Side-chain requirements of a nanobody interface with a DUF1934 protein

A binding site built largely from β-strands, with aliphatic and aromatic side chains lying among charged and polar ones, poses a problem of both shape and solvation. A binder has to cover the nonpolar surface closely while leaving the polar groups either hydrated or paired. This problem was examined for a nanobody directed at a DUF1934 domain-containing protein from Paenisporosarcina. All structures and effects on binding were computed with a model rather than measured.

The target sequence was: MNTKVKVRLKTTIRQPNEEPEIYELWATGTLIEKDETSYLKYAEVQDDKDVNTTVKMGETEALVLRSGGINMRLPFIKDSEQTGSYDSEYGMLMVTTNTRQMTFEQNEHDGHFVVQYDLDVSGQPVGEYTLEFHYTEGSQ

The starting nanobody sequence was: EVQLVESGGGLVQPGRSLTLSCAASGFSLYRSASGWYRQAPGKQRELVAAIVTGVIKYADSVKGRFTISRDNAKNSIYLQMNSLRPEDTALYYCAAIVLLLTEEYWGQGTQVTVSS

Predicted starting complex, target first:
Amino acid sequence: MNTKVKVRLKTTIRQPNEEPEIYELWATGTLIEKDETSYLKYAEVQDDKDVNTTVKMGETEALVLRSGGINMRLPFIKDSEQTGSYDSEYGMLMVTTNTRQMTFEQNEHDGHFVVQYDLDVSGQPVGEYTLEFHYTEGSQ
Amino acid sequence: EVQLVESGGGLVQPGRSLTLSCAASGFSLYRSASGWYRQAPGKQRELVAAIVTGVIKYADSVKGRFTISRDNAKNSIYLQMNSLRPEDTALYYCAAIVLLLTEEYWGQGTQVTVSS
């Protein structure tokens, strides 16, 4: 089942002794429900490059895939360390997600998916990331 | 609120050295992929040097002559350019992307001219 949605992504990055960095994005996308699994798909236009994002949402495991101008695969398993990849013009890097919290709630009209994790890039800790996806049925 | 500001360009003679600086505000370079690009007249923009956490990459044409570094306390990256050649003449840009985000930020560019 495919439903048109408005998507808001809020990314919060925290490090001890630093003010948090907060980034927000709005997009139009599609909620896809298949085999008891919910996927959120949307596209971003960044200057002259496009990035397509697919989010497999869940309460114990999740996956964020991006392709296009940026390519990445970020797997998440609650309370677990997972290895992903990040590929850009600056190089290909192994990343490690250590997931602390994951919640997924949805009803007929709205959904809210949150994952909070520690990020390591090439063995170096870079911060605590919180991804908050909010989506609402509609064409606006 | 996010900005990258380059400085340090100028006219220098072949064989001399020059240091470029790029200061970031509104985000942290230590958790970003960042680096220097250059574009000569009539040429495509090319990556010169990049730093991502502790991993550094150079274009073959500058390896051994240029050094990129990052000062986390000043939230800045630098390009030390030694043994400059006329073919290094270009507009040099600082660029960065916060890791795992999608938006790339660019500075205004600083001109480096290597000539007698």

Residues were numbered sequentially along each chain, without an antibody numbering scheme. Each variant was made from the best design so far and compared with it.

The first variant carried A50L, at a CDR2 alanine that rested against Tyr90 in a loop of the target. As a result of this change, predicted affinity decreased, and alanine was kept. Leucine still touched the tyrosine, but the binder's Glu104 no longer packed against that ring, and its Ile97 lost contact with target Ile70. The larger side chain probably disturbed the arrangement of residues around the ring.

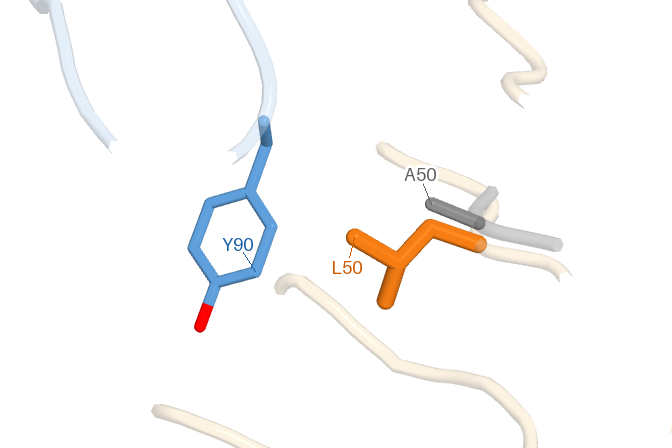
A50L beside target Tyr90, with the old side chain in gray, the new one in orange and target residues in blue. The close-ups each come from a single predicted structure, whose polar contacts are dashed; some don't hold up in repeat predictions, and the text doesn't count them.

The change K57N replaced a CDR2 lysine that only grazed Glu89 and Tyr90 of the target. Its predicted consequence for complex formation was a gain, and it was carried forward. Asn57 formed a hydrogen bond to the backbone of target Tyr90, although the binder's Leu99 lost contact with target Val121. A short amide may have been easier to hold against the backbone than a long, flexible lysine.

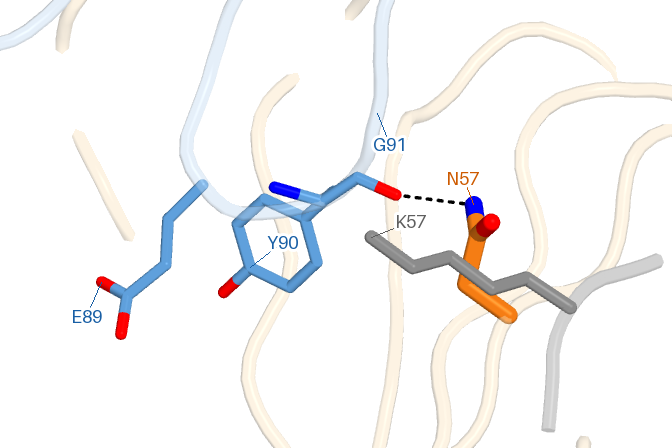
K57N shown with target Glu89, Tyr90 and Gly91.

In CDR1, Y30R altered a tyrosine that hydrogen-bonded to target Gln15 and Glu18 and lay against Val126. Relative to the best design so far, modelled affinity was lowered. Arginine kept the bond to Gln15 and formed a salt bridge with Glu18, but gave up Val126, while the binder's adjacent Arg31 lost contacts with target Ile13 and the Val126 backbone. The ion pair apparently did not repay these losses, and tyrosine was retained.

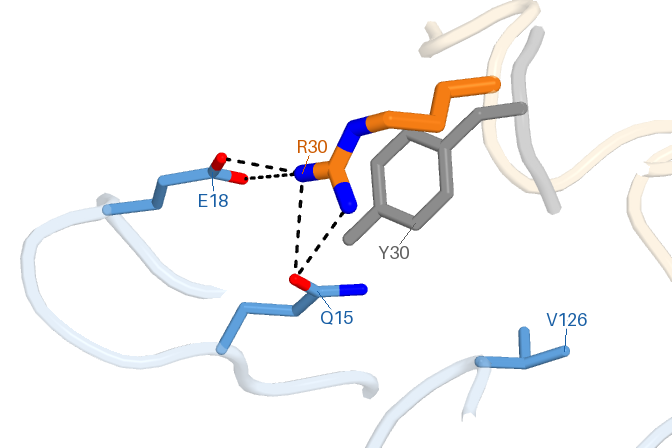
Y30R among target Gln15, Glu18 and Val126.

At the base of CDR3, A95W was made at an alanine in only marginal contact with target Tyr90. The prediction was that binding fell sharply. Tryptophan did pack against Tyr90, but the binder's Tyr37 lost its packing with that residue and its Glu104 lost a hydrogen bond to it. As at position 50, added bulk seemed to displace the ring's existing partners, and the alanine stayed.

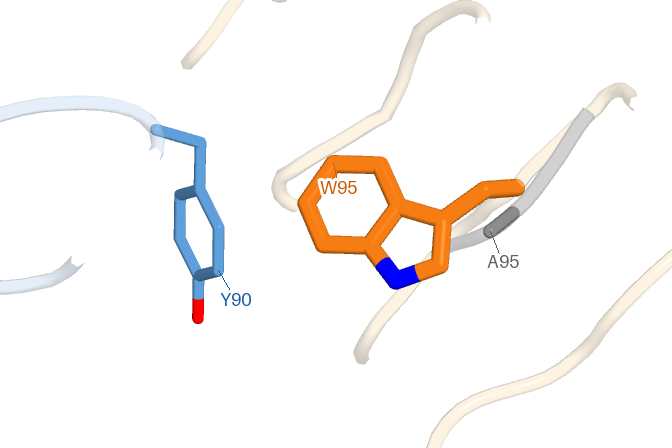
A95W next to target Tyr90.

The variant S34P+L100I combined changes in two loops. The binder's Ser34 scarcely reached target Tyr90, whereas its Leu100 lay against target Met72, Leu74, Tyr86, Tyr117 and Leu119 and made a backbone hydrogen bond to Arg66. Computed affinity dropped steeply, and neither change was kept. Ile100 preserved the hydrogen bond and reached target Tyr129, but lost Leu74, Tyr86 and Tyr117, and Pro34 made no stable contact. Branching near the backbone may have suited the hydrophobic cluster poorly, or proline may have distorted the end of CDR1; the two effects were not separated.

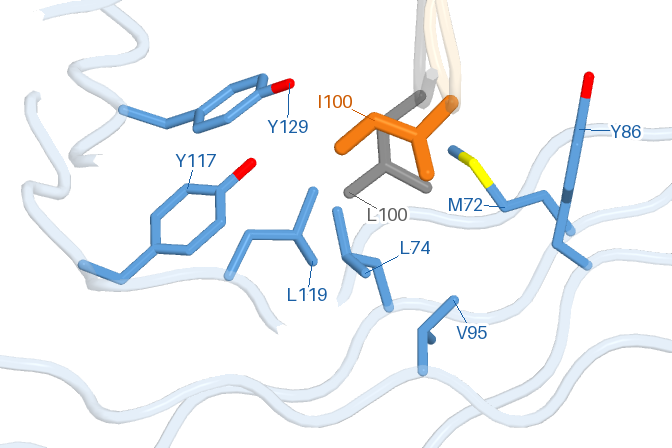
L100I with surrounding target residues, including Met72, Leu74, Tyr86, Tyr117, Leu119 and Tyr129.

The change T53V exchanged a hydroxyl for a methyl group on a CDR2 residue that touched target Val121. Predicted affinity held roughly steady as a result, and threonine remained in the best design so far. Valine contacted both Val121 and Gln124 of the target. Since the two side chains are nearly the same shape, the result suggested that the hydroxyl contributed little here.

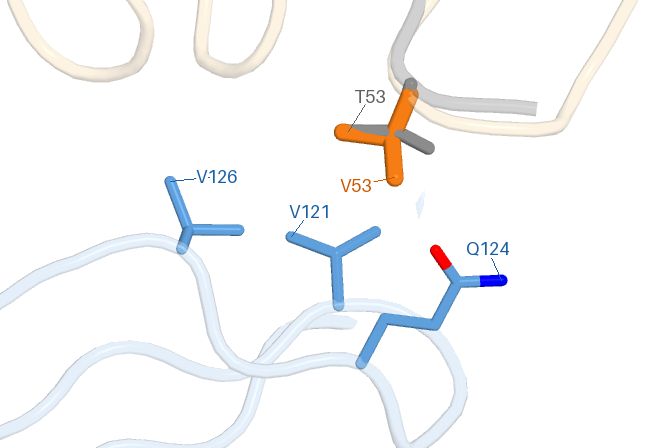
T53V near target Val121, Gln124 and Val126.

In CDR3, E104Q neutralized a glutamate that formed a salt bridge with target Lys49 and both hydrogen-bonded to and packed against Tyr90. This made no appreciable difference to modelled complex formation, and the change was not adopted. Glutamine lost the salt bridge but kept both interactions with Tyr90. The ion pair was therefore probably worth little, as is common when charged groups can be solvated instead.

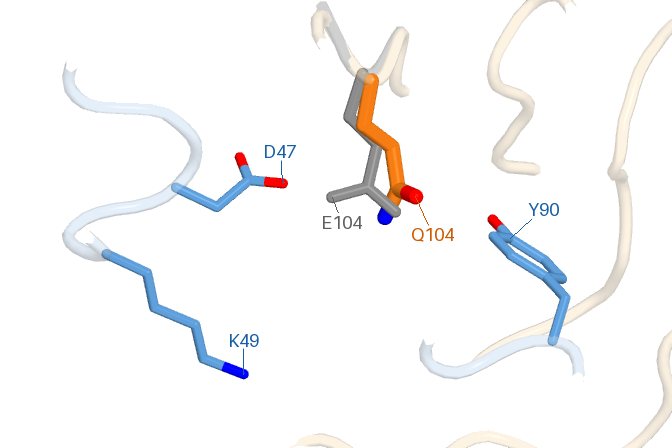
E104Q with target Asp47, Lys49 and Tyr90.

The change R31T shortened a CDR1 arginine that formed salt bridges with target Glu18 and Glu21, touched Ile13 and Val126, and hydrogen-bonded to the Val126 backbone. Compared with the best design so far, expected affinity was raised, and the change was carried forward. Thr31 gave up the salt bridges and that hydrogen bond, and fitted against target Ile13, Gln15 and Val126. The binder's Ser28 and Tyr30 gained hydrogen bonds to target Gln15 and the Pro125 backbone, respectively. A compact residue plausibly allowed the whole loop to sit better.

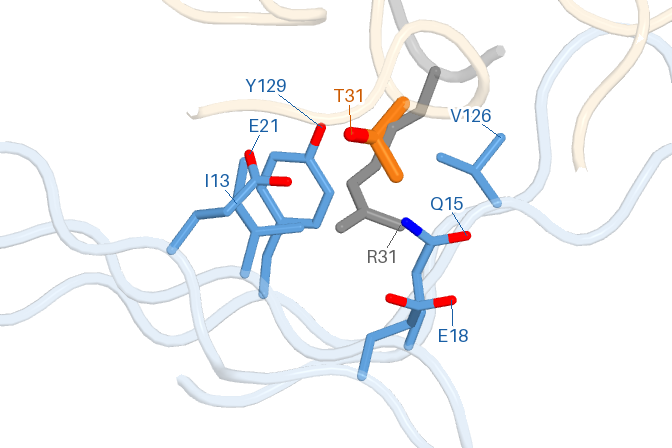
R31T amid target Ile13, Gln15, Glu18, Glu21, Val126 and Tyr129.

With V98S, a small polar residue replaced the CDR3 valine that leaned on target Tyr23. Binding was predicted to be far weaker, and valine was kept. The complex could not be modelled with confidence, so no new contacts could be assigned. Valine may have been needed to cover the aromatic ring or to support the shape of CDR3, but this remained conjecture.

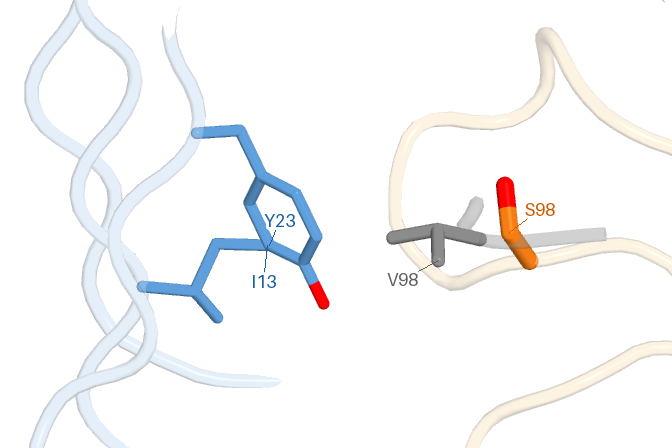
The site of V98S, with target Ile13 and Tyr23.

The variant V52T+T53V interchanged two adjacent CDR2 residues, of which Val52 touched target Leu93 and Thr53 now touched target Val121 and Gln124. Computed affinity went up, and both changes were carried forward. Thr52 stayed against Leu93, while Val53 added target Val126 to the existing contacts. That extra nonpolar contact may have helped. However, T53V alone had been neutral in an earlier background and V52T was not tested alone, so the gain could be assigned only to the pair.

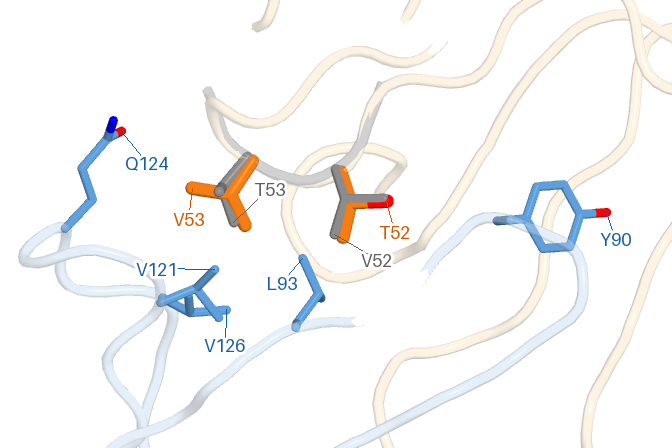
V52T+T53V facing target Tyr90, Leu93, Val121, Gln124 and Val126.

Further along CDR2, V55I added one carbon to a valine in contact with target Leu93. The change left predicted affinity about where it was, and valine was retained. Isoleucine touched the same leucine and found no additional partner, which suggested that there was room for the extra carbon but little for it to bury.

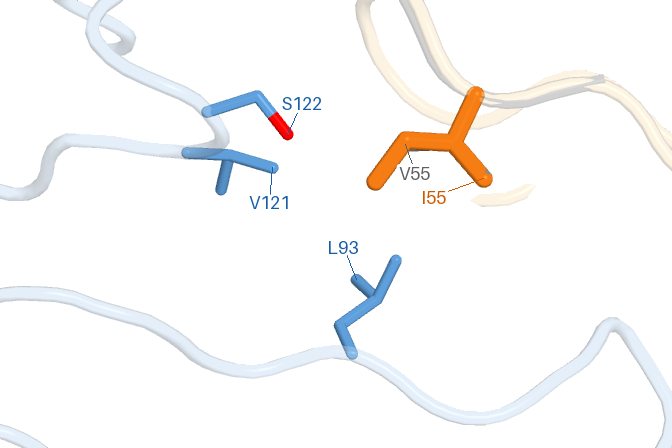
V55I alongside target Leu93, Val121 and Ser122.

The change T31Y placed an aromatic ring where the binder's threonine met target Ile13, Gln15 and Val126. The modelled consequence was a large loss in complex formation, and the change was discarded. Tyrosine kept the first two contacts but exchanged Val126 for target Glu21, and the binder's Ser28 lost its hydrogen bonds to both Gln15 and Glu21. The ring was probably too bulky for CDR1 to keep its position.

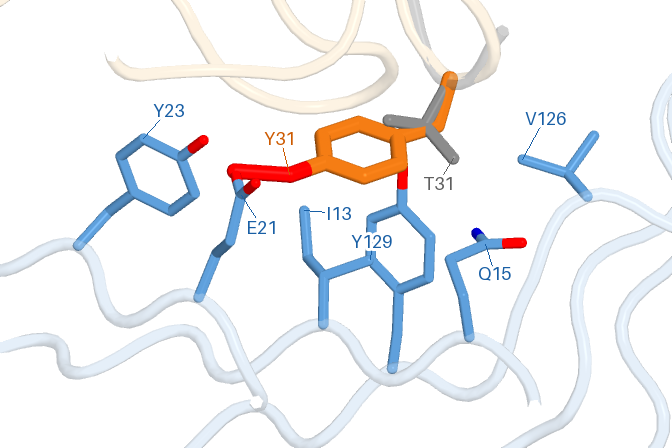
T31Y with target Ile13, Gln15, Glu21, Tyr23, Val126 and Tyr129.

The same threonine, with the same contacts, was returned to arginine by T31R. Against the best design so far, predicted affinity was lowered, so Thr31 stayed. The salt bridges to target Glu18 and Glu21 reappeared, but the binder's Ser28 lost its bond to target Gln15, and its Tyr30 lost target Pro125 and Val126. Both binder residues bonded to the glutamates instead. This agreed with the earlier inference that a compact residue gave the better loop arrangement.

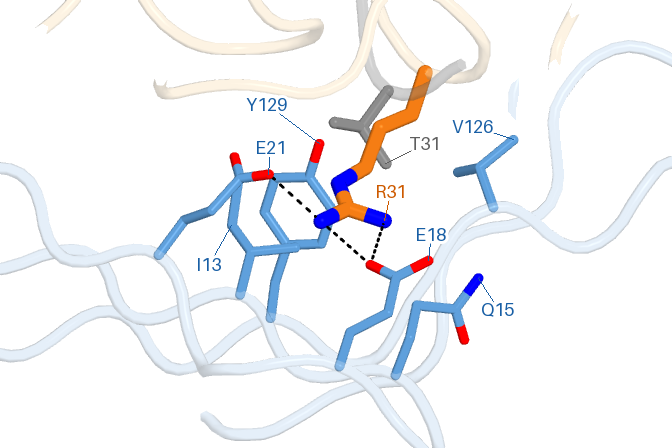
T31R among target Ile13, Gln15, Glu18, Glu21, Val126 and Tyr129.

In CDR3, L101F enlarged a leucine seated against target Thr11, Tyr23 and Tyr129. The calculation put binding far lower, and leucine was kept. Phenylalanine retained Thr11 and Tyr23 but not Tyr129. In addition, the binder's Leu100 lost target Tyr117 and its Thr31 lost target Ile13. Hydrophobicity alone was apparently insufficient, perhaps because a rigid, flat ring could not take the leucine's place without moving its neighbors.

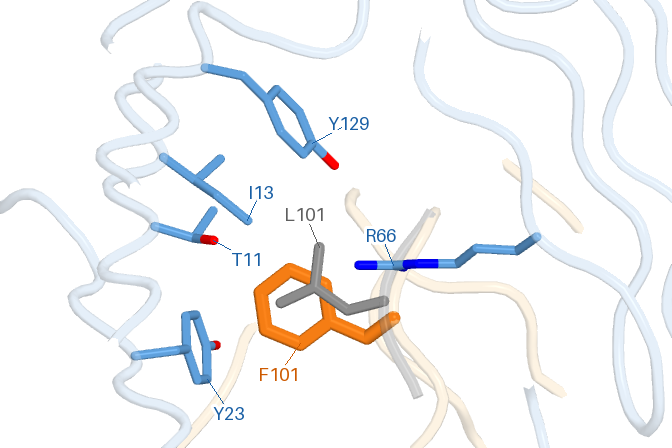
L101F beside target Thr11, Ile13, Tyr23, Arg66 and Tyr129.

The change L99N substituted an amide for a CDR3 leucine that contacted target Tyr86 and hydrogen-bonded through its backbone to Tyr129. Computed affinity was sharply down, and the change was rejected. Asparagine lost both interactions and lay against target Tyr23 instead. The binder's Leu100 lost target Arg66 and Met72, and its Leu101 lost target Thr11, suggesting that the nonpolar side chain at position 99 had helped to position this whole segment.

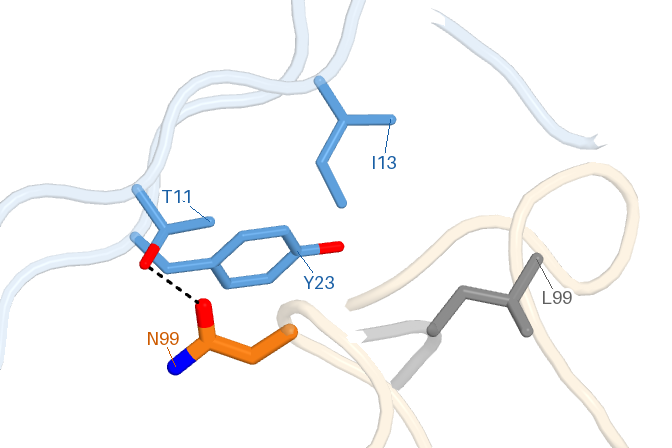
L99N, with the old binder superimposed on the new pose, near target Thr11, Ile13 and Tyr23.

In S28N+L101I, the binder's serine had been hydrogen-bonded to target Gln15 and, through its backbone, to Glu21, while its leucine had touched target Thr11, Tyr23 and Tyr129. As a result of the two changes, expected affinity decreased greatly, and neither was kept. Asn28 bonded to target Glu18 in place of the serine's partners, and Ile101 did not reach Tyr129. The latter loss resembled that seen with phenylalanine, but either change could have been responsible for the outcome.

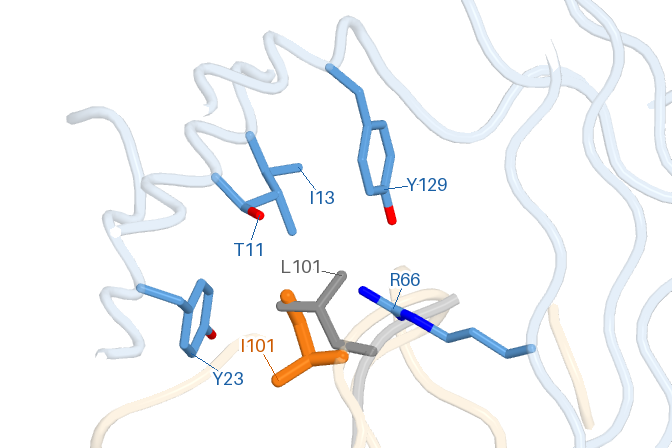
L101I shown with target Thr11, Ile13, Tyr23, Arg66 and Tyr129.

The variant T31R+I97V altered the CDR1 threonine that met target Ile13, Gln15 and Val126, together with a CDR3 isoleucine adjoining target Tyr90. The predicted effect on complex formation was a loss, and the pair was set aside. Val97 still touched Tyr90, while Arg31 again formed its salt bridges as the binder's Ser28 and Tyr30 changed partners. Because T31R alone had also been unfavorable, it could account for the result, leaving the effect of I97V uncertain.

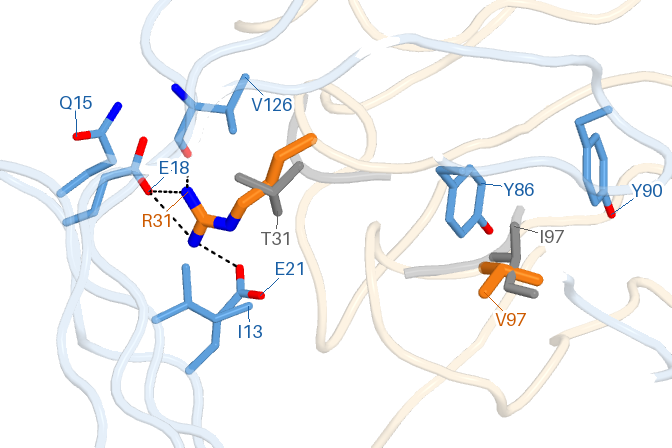
T31R+I97V with target Ile13, Gln15, Glu18, Glu21, Tyr86, Tyr90 and Val126.

The change L101K introduced a charge at the binder leucine that contacted target Thr11, Tyr23 and Tyr129. Relative to the best design so far, modelled affinity was lowered, though less severely than with phenylalanine, and leucine remained. Lysine lay against Thr11 and Tyr23 and added a hydrogen bond to Thr11, but it too lost Tyr129. Its flexible methylene chain probably imitated part of the leucine's packing without reproducing the full fit.

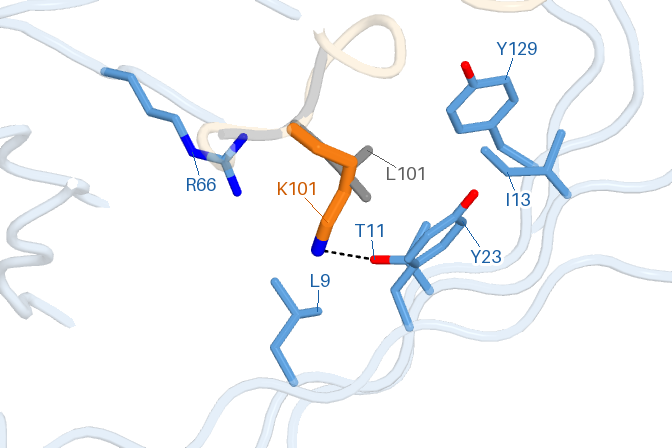
L101K amid target Leu9, Thr11, Ile13, Tyr23, Arg66 and Tyr129.

The best design overall carried R31T+V52T+T53V+K57N. It was predicted to bind far better than the starting nanobody, and its interface was modelled with confidence.

Its sequence was: EVQLVESGGGLVQPGRSLTLSCAASGFSLYTSASGWYRQAPGKQRELVAAITVGVINYADSVKGRFTISRDNAKNSIYLQMNSLRPEDTALYYCAAIVLLLTEEYWGQGTQVTVSS

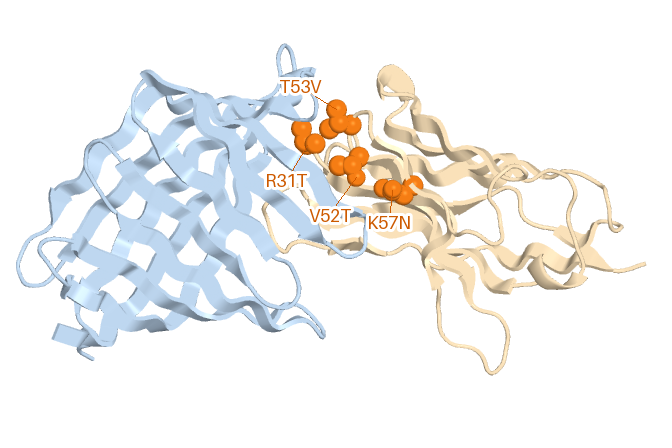
The whole final complex, with the target in pale blue, the binder in pale orange and the side chains that differ from the start as orange spheres.

Taken together, the predictions favored an interface carried by an aliphatic stretch of CDR3. The binder's Val98 covered target Tyr23, its Leu99 met target Tyr86, its Leu100 occupied the cluster around target Met72, Leu74, Tyr117 and Leu119, and its Leu101 spanned target Thr11, Tyr23 and Tyr129. Every variant that altered this stretch was predicted to bind more weakly, although the isoleucine substitutions were tested only alongside other changes. Around target Tyr90, the models preferred small residues at binder positions 50 and 95, and an asparagine at 57 that could reach the target backbone.

Elsewhere on the binder, the predictions favored tyrosine at 30, a compact threonine at 31 and the pairing of Thr52 with Val53, while position 55 tolerated isoleucine and position 104 tolerated glutamine. They argued against polar replacements or an aromatic ring at the tested positions of the CDR3 stretch, against added bulk beside target Tyr90, and against arginines in CDR1 that gained salt bridges at the expense of the loop's other contacts.